The target is a DsbA family protein from a Gemmatimonadota bacterium, possibly a single domain of the full protein. The site in question is a mostly helical surface, edged by loops, that mixes charged and nonpolar side chains.

Target sequence: MTPPTLVLPHGVLDPERRLRVPVEAADRFRPTSGVVTLVAYADFECPDCQAFHGVFGALSEELRERVRFVHRHFPLVSSRPRAMQSALAVEAAGAQGAFWPMYDRLLEMDPRRGPGELDRVAAELGLDVERLHRDVRERTHAERIWRDMRGGRASGVTGTPGLFLEGASYRPVLREDALEADLRAALDAVGG

Starting binder, a minibinder of 64 residues: MLNKEEKKRFYYLLTARAAKLMNPKAPFTKSDYKEFARLFKKKYGVELSSIKTKKEFFDFPLDN

The two are predicted to dock like this:
């Protein structure tokens, strides 16, 4: 059965520009129980990604629990020198069971942060800081990051955040009320 | 085409090469280049030397 055409009250949805890499069990996503899927190809050093995180995080818990949020790495390595290191760091935290806590902290950090802020956050999360540094230095998790970047480019992502809502390219109006209305419209269409 | 150990080494070197292109002081030896070039050709079937610029490197389709 072909899904119904999704019409959003605020954001721009392009159903002709589709996510080319389906969401898999190995993806980084939360919550497991989400009904509508929102995929973000993102760079931790990108101000627009940080802004999106802030707006999405301000939505009610009730709404966020119904949206399966999927993070895929898209570090803009040619323009943001620290982007790859941040992607490696969050995956290193993930290997210690703390992907989403570190994800949130990295997107909330002041981009002018001193070199000790990552270490302080890692220690607060109870991580083995020496292991995290080794994994970043040895690029332990680089394959996943480059795989995500390939998938983003194949899906037409050229900047961050590259968002896909129910598989269609999505550009939100970045305000809490507008994003909420768009996501509720998507929930109604899936349920409906 | 790359086996599991070759894939791990390839992505380590890919990341190191990207860092070198952005910072000339980043470590990337002649030995690293030769090994990366061999793995690159094995993975994609094209010579690494055919990529002449930073833009071409970062724009290179990494799909297999």
């Amino acid at each position: 059965m072909t899904p119904p055409t999704l019409v959003l009250p605020h954001g721009v949805l392009d159903p002709e520009r589709r996510l080319r890499v389906p969401v898999e069990a190995a993806d980084r996503f939360r919550p497991t129980s989400g009904v509508v899927t929102l995929v973000a190809y993102a760079d931790f050093e990108c101000p627009d990604c940080q802004a999106f995180h802030g707006v999405f995080g301000a939505l009610s818990e009730e709404l966020r629990e119904r949206v399966r949020f999927v993070h895929r790495h898209f570090p803009l390595v040619s323009s943001r020198p620290r982007a790859m290191q941040s992607a490696l760091a969050v995956e290193a935290a993930g290997a210690q069971g703390a992907f989403w806590p570190m994800y949130d902290r990295l997107l909330e950090m002041d981009p002018r942060r001193g070199p000790g802020e990552l270490d302080r956050v890692a220690a607060e999360l109870g991580l083995d800081v020496e292991r995290l540094h080794r994994d970043v230095r040895e690029r332990t998790h680089a394959e996943r990051i480059w795989r995500d970047m390939r998938g983003g480019r194949a899906s037409g992502v050229t900047g961050t955040p590259g968002l896909f809502l129910e598989g269609a390219s999505y550009r939100p109006v970045l305000r809490e009320d507008a994003l909420e209305a768009d996501l509720r419209a998507a929930l109604d269409a899936v349920g409906g | 085409m790359l086996n599991k150990e070759e894939k791990k080494r390839f992505y380590y070197l890919l990341t190191a090469r990207a860092a070198k292109l952005m910072n000339p002081k980043a470590p990337f030896t002649k030995s690293d280049y030769k090994e990366f070039a061999r793995l690159f050709k094995k993975k994609y079937g094209v010579e690494l030397s055919s990529i002449k610029t930073k833009k071409e490197f970062f724009d290179f389709p990494l799909d297999n």

On the target, helices supply M84, R137, E138, A142, E143, W146, M149, R150 and R153 to the site, and loops supply V77, S78, P81 and R139. All structures here are computed, and every verdict on binding is a prediction, not a measurement. Each step edits the baseline, the best design so far, and is compared with it.

## Step 1: K7R

Problem: What does K7R, in the binder's first helix, do to predicted binding?

Solution: It is predicted to improve binding. Lysine lies against target E143 and forms a salt bridge with it, and arginine does the same. Its broad guanidinium group may pair better with the carboxylate, though the contacts alone do not explain the gain. K7R enters the baseline.

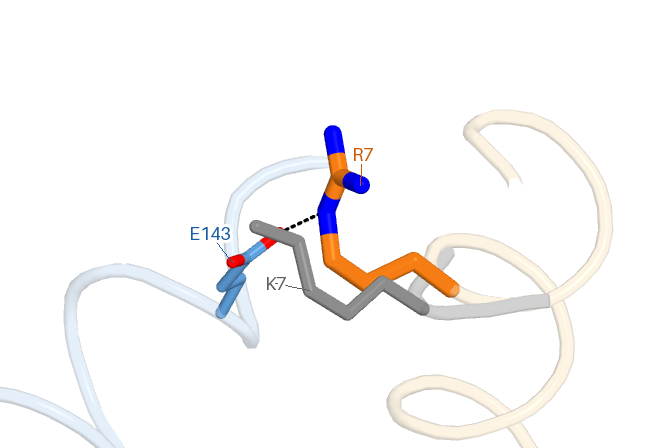
K7R beside target E143, with the old side chain gray, the new one orange and target residues blue. Here and below, any dashes link polar atoms that lie close in one sampled model; a bond that most other predictions lack is treated as absent in the text.

## Step 2: Y11H

Problem: How does the binder fare with Y11H, one turn along the same helix?

Solution: It underperforms in silico by a wide margin. Tyrosine rests on target A142, E143 and W146, whereas the histidine variant cannot be placed reliably on the target. A smaller, more polar ring probably covers this patch poorly. Y11 stays.

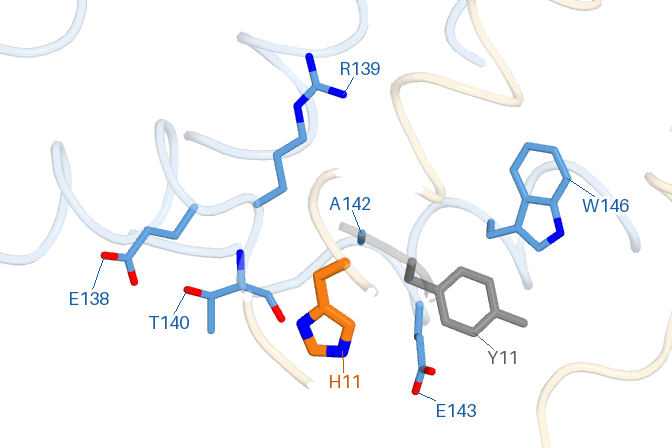
Y11H with target E138, R139, T140, A142, E143 and W146.

## Step 3: Y12D

Problem: What follows when Y12D puts an acidic side chain in helix 1?

Solution: The edit is predicted to diminish binding. Tyrosine lies along target E138 and R139. Aspartate forms a salt bridge with R139, but the pose shifts. Binder K4 now meets E138, and binder R7 hydrogen-bonds to the backbone of E138 and R139 while losing its packing against E143. Binder T15 also stops packing against target M84 and R139. The new polar contacts apparently cannot repay the lost packing, and Y12 is kept.

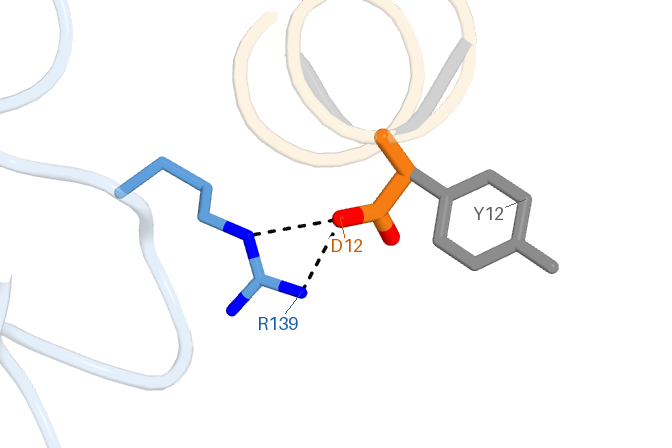
Y12D near target R139, with the old binder laid onto the new pose.

## Step 4: M22V and S31A

Problem: What comes of pairing M22V in helix 1 with S31A in helix 2?

Solution: The pair outperforms the baseline in silico. Valine sits against target S78 as methionine does, and position 31 makes no lasting target contact in either form. A compact valine may suit the target loop, or alanine may steady helix 2, but neither edit can be credited alone. Both carry forward, and in this new baseline binder Y11 also hydrogen-bonds to target R150.

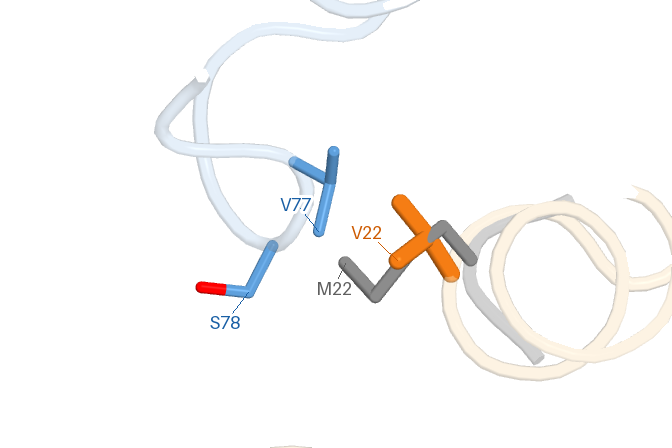
M22V with target V77 and S78.

## Step 5: L14V

Problem: How does L14V, which shortens a nonpolar side chain in helix 1, affect the prediction?

Solution: It is predicted to impair binding severely. Valine still touches target W146, as leucine does, but the surroundings rearrange. Binder Y11 loses its hydrogen bond to R150, T15 switches its hydrogen bond from W146 to R139, F58 leaves V77 for R153, and F57 meets W146. Leucine's longer reach seems to hold the tryptophan in a fit that suits the neighboring contacts. L14 remains.

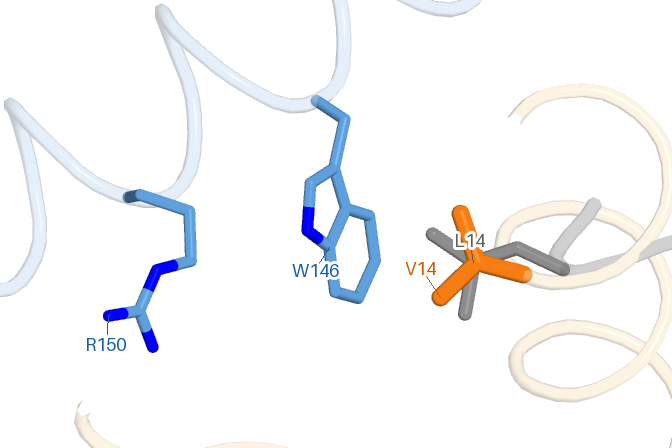
L14V with target W146 and R150.

## Step 6: Y12F

Problem: What happens when Y12F removes a hydroxyl group from helix 1?

Solution: Predicted binding is essentially unchanged. Phenylalanine lies along target E138 and R139 just as tyrosine does. Read alongside Y12D, this suggests that the ring does the work, covering the nonpolar stems of these charged residues. With no clear gain, the baseline keeps Y12.

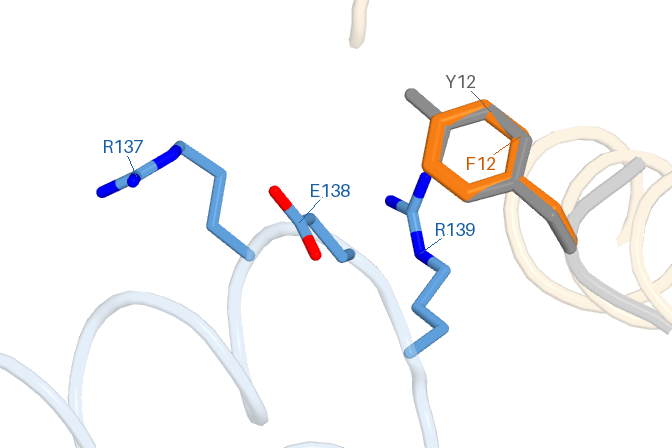
Y12F with target R137, E138 and R139.

## Step 7: Y11I and L62F

Problem: How does Y11I in helix 1, combined with L62F in helix 3, compare with the baseline?

Solution: The combination is predicted to diminish binding sharply. In the baseline, Y11 covers target A142, E143 and W146 and hydrogen-bonds to R150, while L62 leans on R150. The variant has no dependable pose. Losing the tyrosine is a plausible cause, but a bulkier residue at 62 could also contribute. Neither edit is kept.

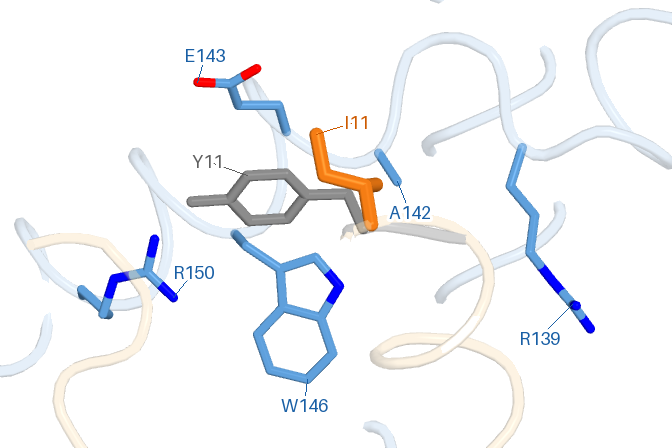
Y11I with target R139, A142, E143, W146 and R150, the variant laid onto the earlier design's pose.

## Step 8: Y11V and P61G

Problem: What is the result of Y11V together with P61G in helix 3?

Solution: This variant underperforms heavily in silico. Valine keeps contact with target A142 and E143 but lacks tyrosine's packing against W146 and its hydrogen bond to R150. Glycine only grazes R150, from a position where proline has no regular contact. Valine's short reach may be responsible, as may the backbone freedom that glycine adds. Both edits are dropped.

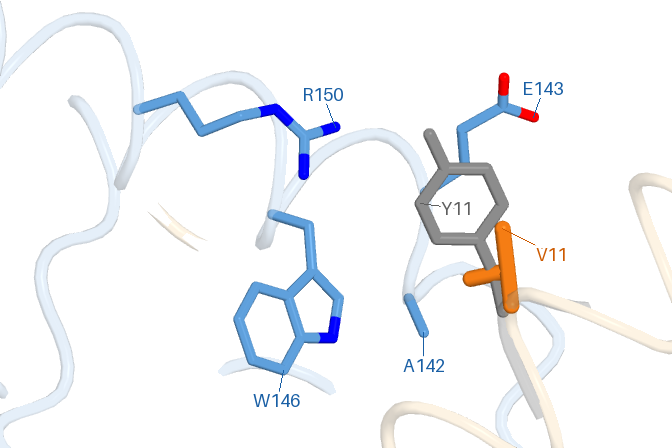
Y11V with target A142, E143, W146 and R150.

## Step 9: N3T and R17Y

Problem: What do N3T, in the binder's opening loop, and R17Y, in helix 1, do together?

Solution: They leave predicted binding about level. Neither position holds a consistent target contact before or after, which probably explains why the pair is tolerated. The baseline stands.

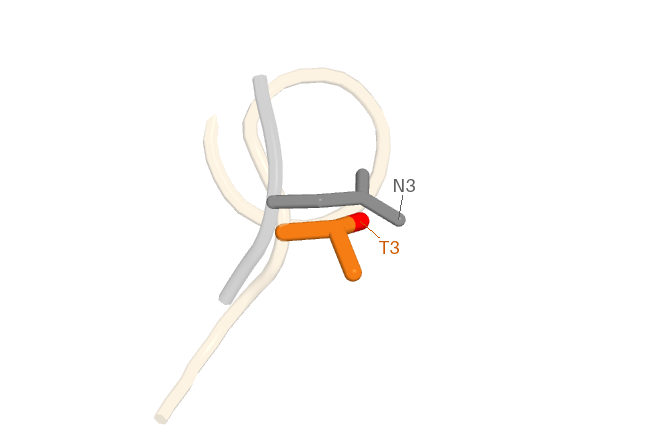
N3T, with no target residue close enough to be drawn.

## Step 10: Y11F

Problem: How does the design respond to Y11F in helix 1?

Solution: The edit is predicted to impair binding. Phenylalanine preserves the packing against target A142, E143 and W146 but has no hydroxyl to hydrogen-bond with R150. The setback is smaller than with histidine, or with the pairs containing isoleucine or valine. This suggests that the six-membered ring provides the main fit and the hydroxyl adds to it. Y11 is retained.

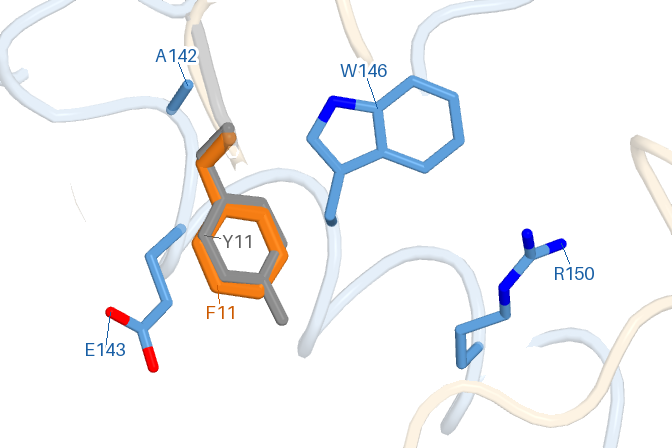
Y11F with target A142, E143, W146 and R150.

## Step 11: A18D

Problem: What is the effect of A18D, farther along helix 1?

Solution: It is predicted to diminish binding greatly. Aspartate touches target W146 as alanine does, but the pose moves and binder Y11 loses its hydrogen bond to R150. A larger, charged group pressed against the indole ring probably crowds it and gives up favorable contact with water. A18 stays.

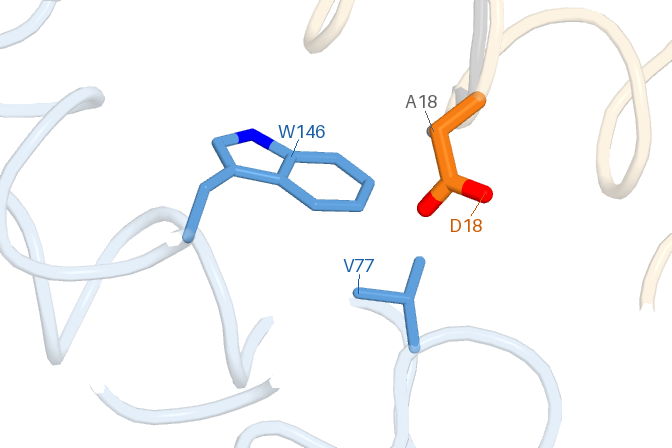
A18D with target V77 and W146.

## Step 12: L14P

Problem: How does L14P, in the middle of helix 1, fare?

Solution: It underperforms badly in silico. Leucine rests against target W146, while the proline variant yields no trustworthy pose. Proline, like valine, lacks leucine's reach. It also cannot donate a backbone hydrogen bond, so it may distort the helix that carries most of the interface. The edit is discarded.

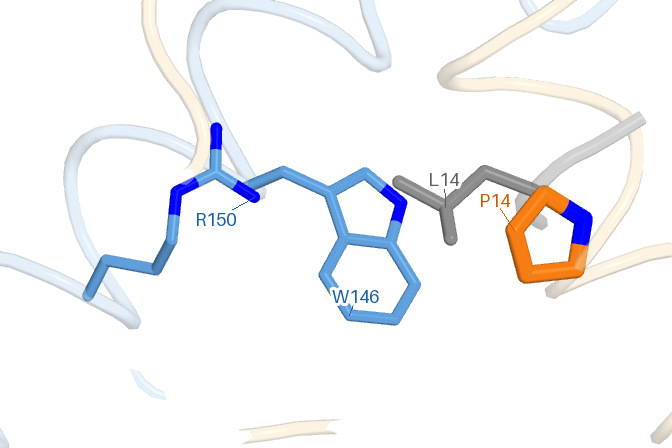
L14P with target W146 and R150, the variant laid onto the earlier design's pose.

## Step 13: R7L and F60I

Problem: What comes of R7L in helix 1 with F60I in helix 3?

Solution: Together they are predicted to impair binding. Leucine only brushes target E143 and cannot form arginine's salt bridge. Isoleucine, at a position with no regular contact in the baseline, just reaches target R150, and binder Y11 loses its hydrogen bond to that residue. The missing charge pair is a likely cost, although the two edits are not separated. Neither carries forward.

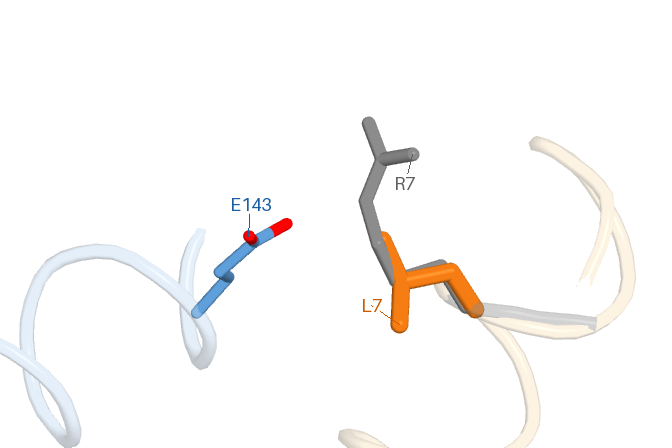
R7L beside target E143.

## Step 14: Y12I and F60L

Problem: How does the binder do with Y12I in helix 1 and F60L in helix 3?

Solution: It underperforms by a large margin in silico. The baseline has Y12 against target E138 and R139, with F60 making no sustained target contact, and the variant cannot be positioned with confidence. Isoleucine may be a poor substitute for a flat ring, or F60 may support the binder's own fold. The baseline is unchanged.

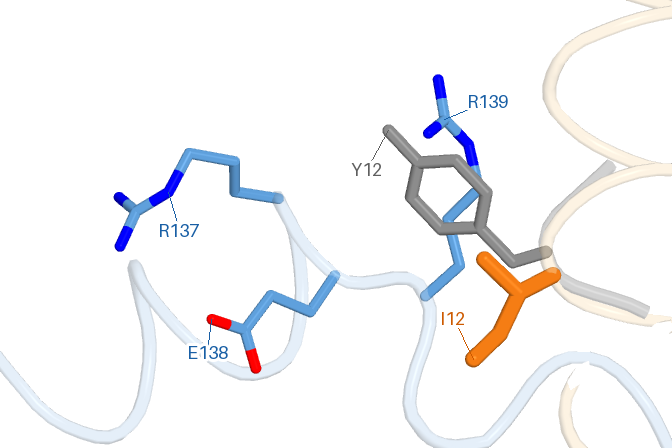
Y12I with target R137, E138 and R139.

## Step 15: E56A

Problem: What does E56A, which removes a charge from helix 3, do to the prediction?

Solution: It is predicted to boost binding substantially. Position 56 has no persistent target contact with either side chain, so the effect appears indirect. Binder D59 now lies against target R153, P61 meets W146, and L62 moves from R150 to M149. Alanine may let the binder's C-terminal stretch settle closer to the target helix, though the contacts do not show how. E56A joins the baseline.

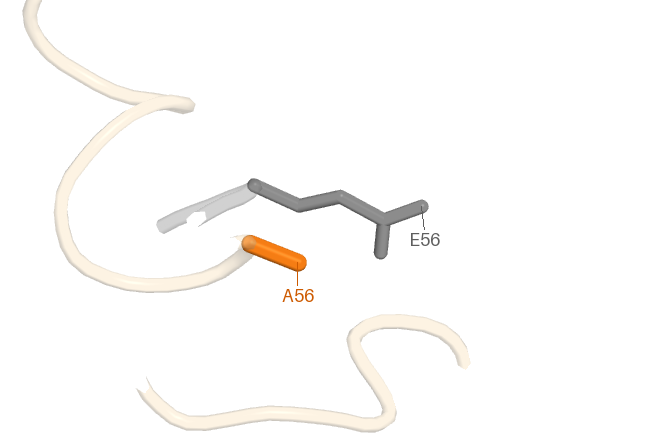
E56A, with no target residue close enough to be drawn.

## The resulting design

The best design overall carries K7R, M22V, S31A and E56A. It far outperforms the starting binder in silico, and its interface is predicted with confidence.

Final sequence: MLNKEERKRFYYLLTARAAKLVNPKAPFTKADYKEFARLFKKKYGVELSSIKTKKAFFDFPLDN

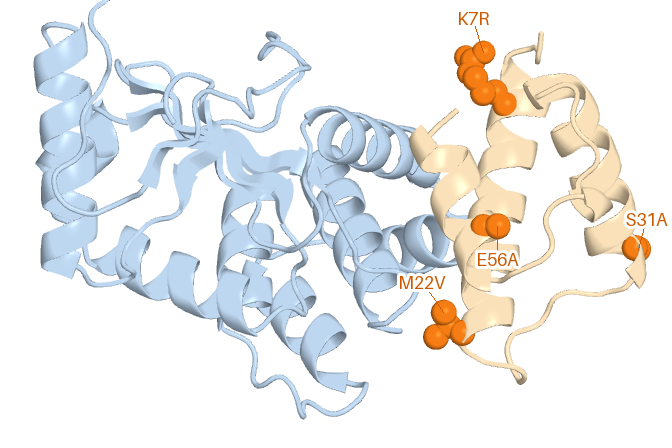
The whole final complex, with the target pale blue, the binder pale orange and side chains that differ from the start as orange spheres.

## What this target wants

The predictions favor a binder that surrounds target W146. Binder Y11, L14, T15 and A18 meet it from helix 1, and P61 and L62 from helix 3. Position 11 does best as tyrosine, which also covers A142 and E143, although its hydrogen bond to R150 is not among the final contacts. Position 14 favors leucine's reach, and position 18 a small, uncharged side chain. T15 hydrogen-bonds to W146 and touches M84 and R139, but alternatives there are untested.

Around this center, the predictions favor an aromatic ring at binder position 12 against target E138 and R139, and arginine at 7 opposite E143. In the final model, binder D59 and D63 form salt bridges with target R153, and L62 also reaches M149 and R153. Binder V22 and F58 cover the target loop at V77, S78 and P81. Alanine is preferred to glutamate at 56, even without a contact of its own.

The predictions argue against smaller side chains at 11, valine or proline at 14, and aspartate at 12 or 18, even where it offers a new salt bridge.